User: The target is Enterobactin synthetase component F from Enterobacteriaceae, and the binder is a nanobody, with each chain numbered sequentially.

Target: MALAYALRERGVQPGDSVAVALPRSVFLTLALHGIVEAGAAWLPLDTGYPDDRLRMMLEDAQPKLLITTQAQLARFHDIPGMEYLCYSQPLTGQ

Starting nanobody: DVQLVESGGGLVQPGGSLRLSCAASGRTFSTNPMGWFRQAPGKAREFVVAIFSDGPLDDAVSLEGRFTISRDNAKNTVYLQINSLRPEDTAVYYCASSQFYIERGGKIDLDVAYWGQGTLVTVSS

Backbone model:
């Protein structure tokens, strides 16, 4: 699966955590499968939470990478040292 | 499989213009980011510009606004308009397709899944 391969290429290893800030949809499920296939733990971030709360969750967990969309990226972009994997839009059932 | 076929390259004088085309075949590509890279002789391949379904990435208009990307989803084709060409624009131009992109510290790295074979643009007087 292309996502799992990309995660490993970016240095995600078994035991690492990967945060996910995606809308509830089949695409969130696909991201989970890719994270599990890479051997990492999934940290779900509800995009309905306030930005301060989401930032605290990220500071506490210190995930290796955050999977999100281009539309959501601005909420997280200024976190030092964070690496993002961004979809341009939700997957539409491809 | 996805196949990407570039066309429109050629020899042009400085100050001229070219429009490159990239025709995609195979799986549906209308939701995937598409982009252009170029590689001058003896140099590393470098990112030029990318387009999403609804607009270009932050650095989509580079090189003083001389490069413009556009997309025709009905034809499964991406275009690169290259204006005011200079000798340093001489390169093989590659079309690329990806599912997502990587961003760190404001830098974008397009995780390319498929490459075209390239089209040569030569700018000489």

Advisor: All structures and binding outcomes here are computational predictions, and none has been measured.

User: What does N32Q+L57F+Y101N do in the first trial?

Advisor: Computed binding goes down, so the starting design remains the current lead. Originally, binder Tyr101 in CDR3 rests on target Cys86 and shares a backbone hydrogen bond with it. Binder Leu57 in CDR2 grazes target Gln70, while Asn32 in CDR1 has no lasting contact. The variant cannot be placed reliably, so lost tyrosine packing is only a possible cause.

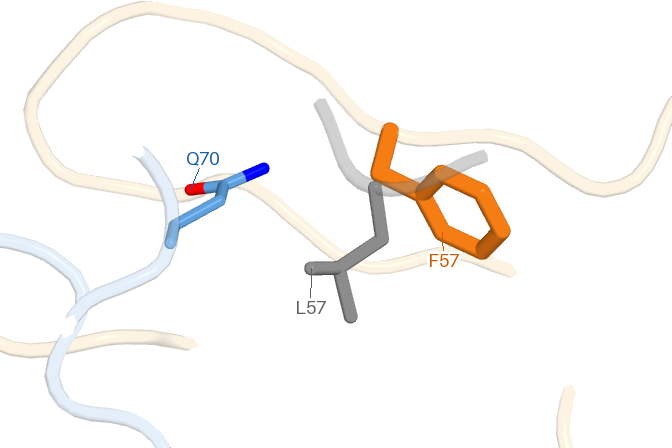
L57F is shown near target Gln70 with the variant laid onto the earlier pose, the old side chain in gray, the new in orange and the target in blue. Throughout, dashed lines are the polar contacts of just the one model drawn; the description keeps to bonds found in a majority of the models.

User: What about E103R+A113E, both in CDR3?

Advisor: The modelled interface improves, and this becomes the current lead. Binder Arg103 keeps the glutamate's packing and backbone hydrogen bond with target Tyr84 and also reaches target Leu73. Binder Tyr101 gains a hydrogen bond to target Gln70. Position 113 makes no steady contact either way, so arginine's longer reach is the likelier explanation, though it is not isolated.

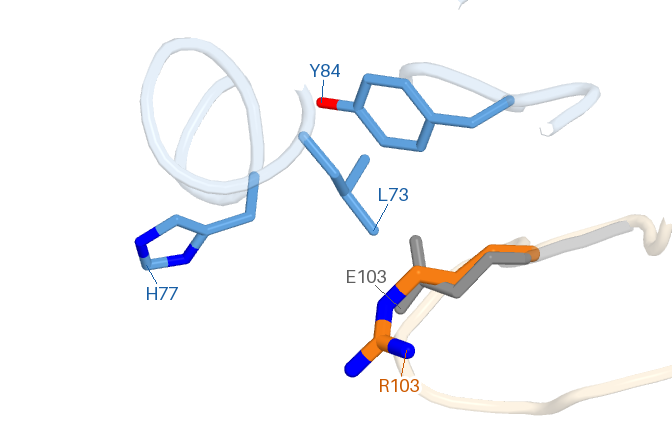
E103R is shown with target Leu73, His77 and Tyr84.

User: How does F52Y+L57E fare in CDR2?

Advisor: It scores below the current lead. Binder Phe52 lies against target Gln70 and Ser88, with binder Leu57 at the edge of Gln70. Adding a hydroxyl and a charge may make this patch costlier to bury, but there is no dependable pose to check.

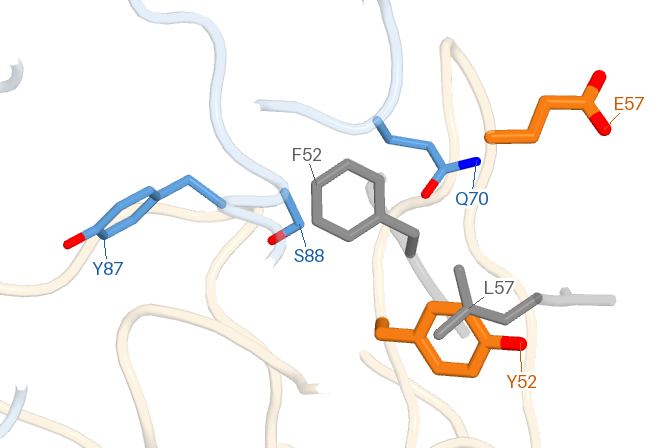
F52Y+L57E is shown with target Gln70, Tyr87 and Ser88.

User: And F52V+I102R?

Advisor: It is predicted to bind far more weakly, and its placement is uncertain. Valine removes the binder ring covering target Gln70 and Ser88. In CDR3, Ile102 sits against target Arg10, Glu83 and Leu85, so arginine could bring two positive charges together. Either mutation could be responsible.

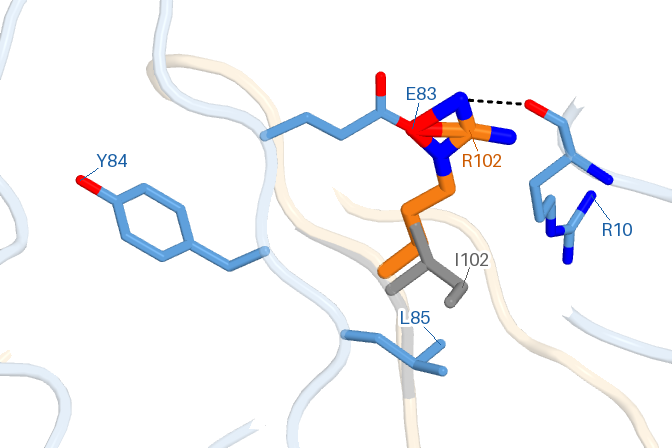
I102R is shown with target Arg10, Glu83, Tyr84 and Leu85.

User: What happens with Y101L alone?

Advisor: The predicted effect is negative. Leucine preserves the backbone hydrogen bond to target Cys86 but loses tyrosine's packing there, along with its packing and hydrogen bond to target Gln70. Binder Asp111 also ends up near the like-charged target Glu9. The ring and hydroxyl appear useful in this setting.

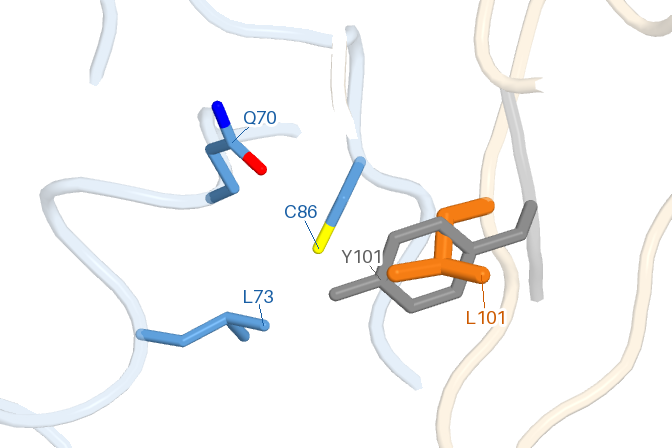
Y101L is shown with target Gln70, Leu73 and Cys86.

User: What does Y101D+D111T give?

Advisor: Computed binding drops sharply, with no trustworthy pose. A short, charged aspartate probably cannot replace the binder tyrosine's contacts with target Gln70 and Cys86. Asp111 in CDR3 only skims target Ala2 and Ala6, but its share of the loss is unknown.

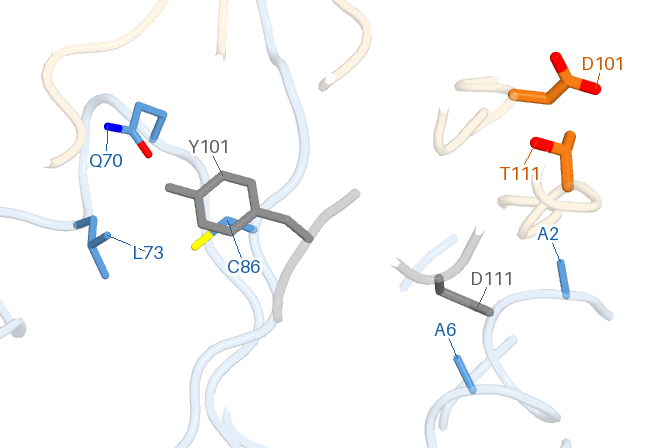
Y101D+D111T is laid onto the earlier pose, with target Ala2, Ala6, Gln70, Leu73 and Cys86.

User: How about Y101L+G105K+I108F, all in CDR3?

Advisor: The modelled interface deteriorates. In the current lead, binder Gly105 brushes target Met82 and binder Ile108 has no stable partner. The new contacts cannot be read with confidence. Y101L is already unfavorable alone, so this says little about the other two mutations.

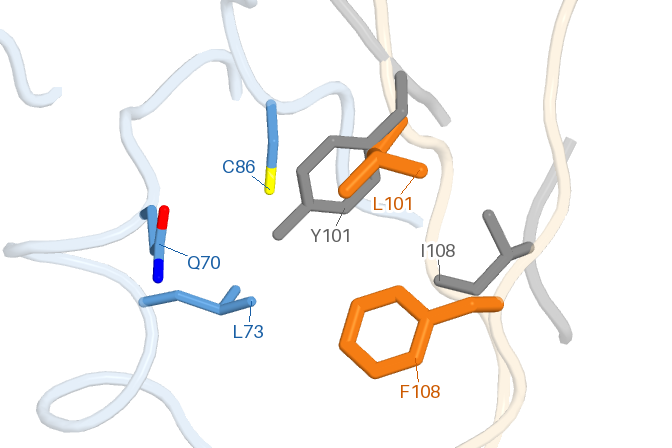
Y101L+I108F is shown with target Gln70, Leu73 and Cys86.

User: And P33I+Y101L+G105T?

Advisor: Computed binding goes up, and all three mutations carry forward. In CDR1, Ile33 lightly meets target Cys86 and Ser88, where proline has no steady contact. Binder Leu101 keeps the packing and backbone bond with Cys86 but gives up target Gln70, and binder Thr105 leaves target Met82.

CDR2 also engages more: Phe52 meets target Cys86, Ser53 forms a backbone hydrogen bond to target Ser88, and Asp54 lies against target Gln89. Since Y101L alone scores lower, one or both companions probably compensate, perhaps by reseating the loops.

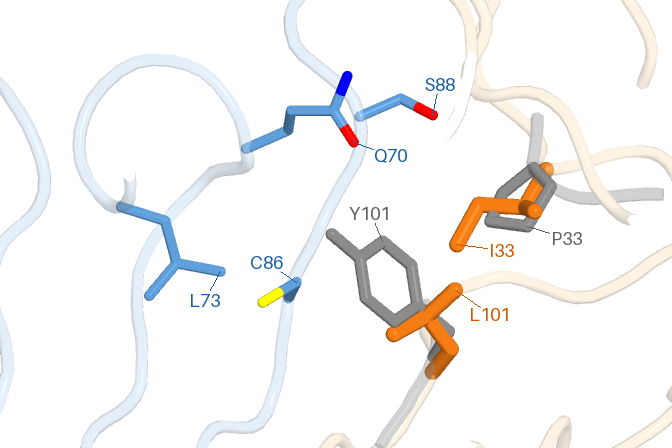
P33I+Y101L is shown with target Gln70, Leu73, Cys86 and Ser88.

User: What does L57T do?

Advisor: It scores above the current lead and replaces it. Threonine, like leucine, only grazes target Gln70. Nearby, binder Asp54 settles against target Ser88 and binder Pro56 against Gln70, although binder Arg104 loses a salt bridge to target Glu83. The smaller side chain may let CDR2 sit closer.

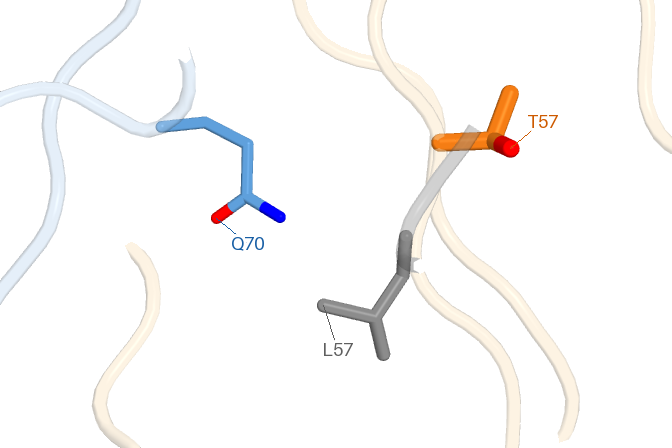
L57T is shown beside target Gln70.

User: What comes of D54Q+L101F?

Advisor: The predicted effect is strongly negative. Binder Asp54 contacts target Ser88 and Gln89 and hydrogen bonds to the latter's backbone, a fit that the longer glutamine may spoil. Phenylalanine might also crowd the backbone pairing of binder position 101 with target Cys86. Without a reliable pose, both ideas are tentative.

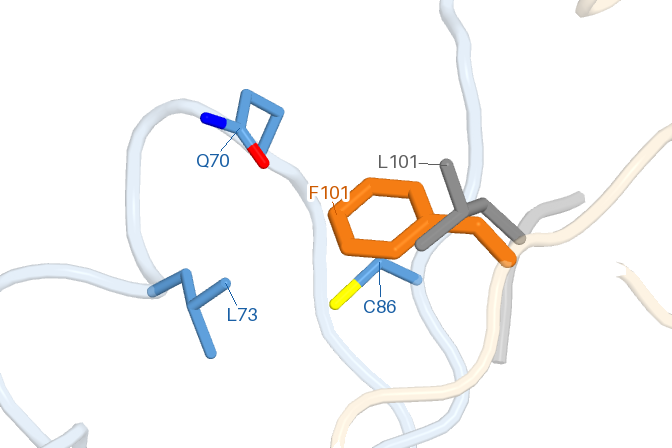
L101F is shown with target Gln70, Leu73 and Cys86.

User: How does D111L compare?

Advisor: It is predicted to bind more weakly. Leucine turns a glancing contact with target Ala6 into real packing, but binder Asp54 loses its hold on target Ser88 and Gln89. New contacts from binder Ile33 to Ser88 and binder Ser53 to the Gln89 backbone apparently do not make up for that.

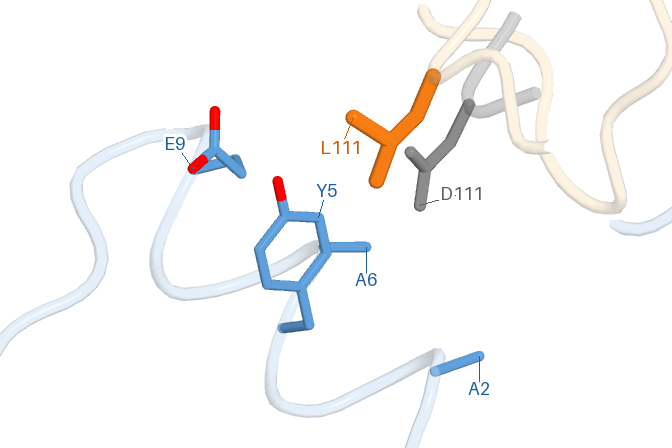
D111L is shown with target Ala2, Tyr5, Ala6 and Glu9.

User: What about T31E+L101Y?

Advisor: It scores far below the current lead and has no well-defined pose. Thr31 in CDR1 lightly touches target Phe27 and Ser88, where glutamate adds bulk and charge. Binder Leu101 pairs with the backbone of target Cys86, and tyrosine, though favored earlier, may no longer fit the altered loops. The trial cannot separate these explanations.

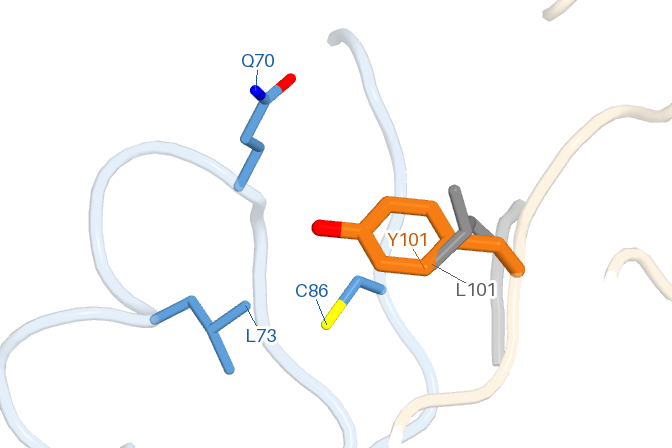
L101Y is shown with target Gln70, Leu73 and Cys86.

User: And F100V in CDR3?

Advisor: Computed binding goes down. Binder Phe100 spans target Ala2, Leu3 and Ala6 on the helix side and Leu85 and Tyr87 on the strand. Valine keeps the strand contacts and adds target Cys86, but misses the helix, suggesting that this hydrophobic patch needs a large side chain. Binder Asp109 also loses its salt bridge to target Arg10, and binder Asp54 its hydrogen bond to target Gln89.

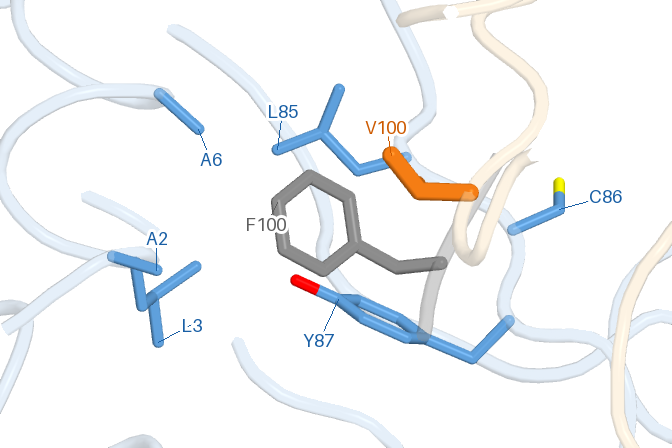
F100V is shown with target Ala2, Leu3, Ala6, Leu85, Cys86 and Tyr87.

User: What is the effect of T57S+D111N?

Advisor: Computed binding is about the same, so the current lead stays. Binder Ser57 sits more firmly on target Gln70, while binder Asn111 still only skims target Ala2 and Ala6. Binder Arg104 regains its salt bridge to target Glu83, but binder Asp54, Pro56 and Phe100 lose some packing, so the changes may cancel.

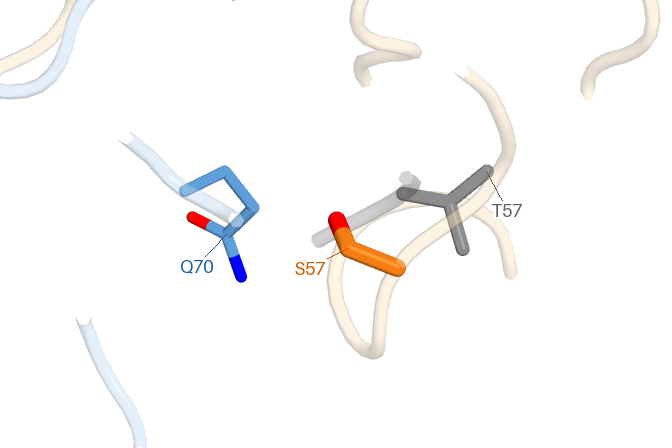
T57S is shown beside target Gln70.

User: How does T105K fare?

Advisor: It scores roughly level with the current lead and is not kept. Neither residue at this CDR3 position holds a target contact, which probably explains the indifference. Binder Asp109 gains packing against target Arg10 without evident benefit.

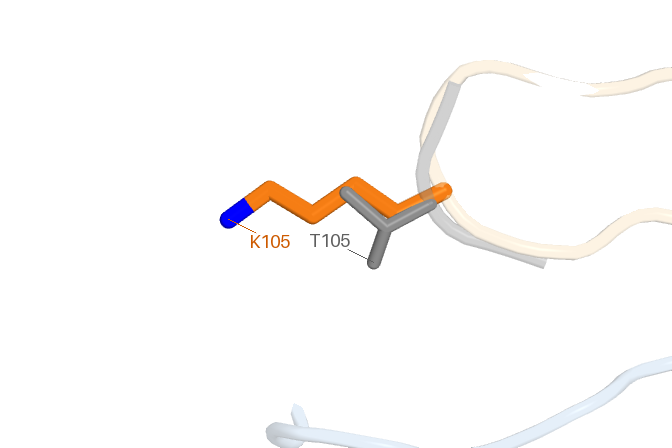
T105K is shown with no target residue close enough to draw.

User: What happens with P56S?

Advisor: The modelled interface deteriorates greatly. Binder Pro56 rests on target Gln70, which serine hardly reaches, and binder Asp54 loses its contacts with target Ser88 and Gln89. The loss comes despite binder Ile33 meeting Ser88 and binder Arg104 bridging to target Glu83. Proline's rigid ring plausibly holds CDR2 in shape.

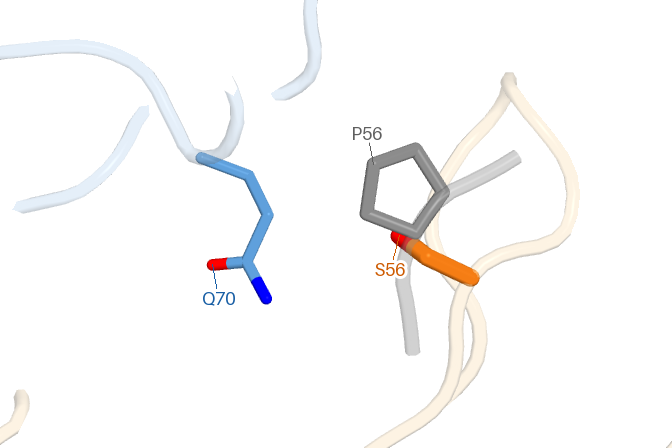
P56S is shown beside target Gln70.

User: And S53P+D58K in CDR2?

Advisor: It is predicted to bind more tightly and becomes the current lead. Binder Pro53 trades serine's hydrogen bonds to target Ser88 for packing. Binder Lys58 brushes target Leu73 as well as the Gln70 that aspartate grazes. In CDR1, Thr31 gains a backbone hydrogen bond to Ser88 and contact with target Gln89, and Ile33 closes onto Ser88. Meanwhile, binder Phe52 leaves target Tyr87, and binder Asp54 loses its Ser88 packing and Gln89 hydrogen bond. A stiffer CDR2 and closer CDR1 may explain the gain, but neither mutation can be credited alone.

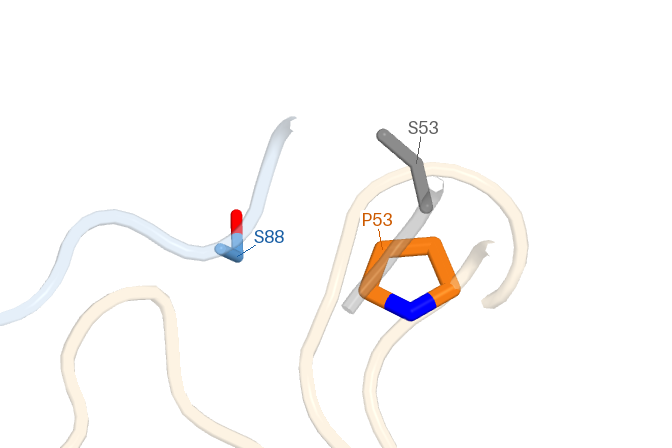
S53P is shown beside target Ser88.

User: Which design is best overall?

Advisor: That last variant, which scores far above the start and has a confidently predicted interface. It carries P33I+S53P+L57T+D58K+Y101L+E103R+G105T+A113E.

Final nanobody: DVQLVESGGGLVQPGGSLRLSCAASGRTFSTNIMGWFRQAPGKAREFVVAIFPDGPTKDAVSLEGRFTISRDNAKNTVYLQINSLRPEDTAVYYCASSQFLIRRTGKIDLDVEYWGQGTLVTVSS

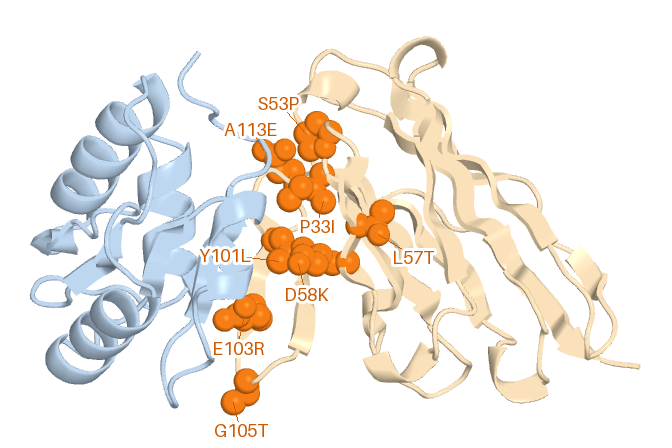
The whole final complex is shown with the target in pale blue, the binder in pale orange and side chains that differ from the start as orange spheres.

User: What does this target want from a binder?

Advisor: The predictions favor a CDR3 whose backbone at positions 99, 101 and 103 pairs with target Ser88, Cys86 and Tyr84. Along it, they favor a large hydrophobic Phe100 between helix and strand, an uncharged Ile102 beside target Arg10, and arginines at 103 and 104 facing target Asp78 and Glu83. Binder position 101 depends on context: tyrosine scores above leucine early on, yet leucine serves alongside Ile33 and Thr105.

Around target Gln70 and the loop from Ser88 to Pro90, the models favor a compact binder surface with small Thr31 and Thr57, hydrophobic Ile33 and Phe52, and proline at 53 and especially 56. They argue against serine at binder position 56, shrinking Phe100 or placing leucine at 111. Replacing Phe52 or adding charge at 31, 101 or 102 also looks risky, though that evidence comes only from combined mutations.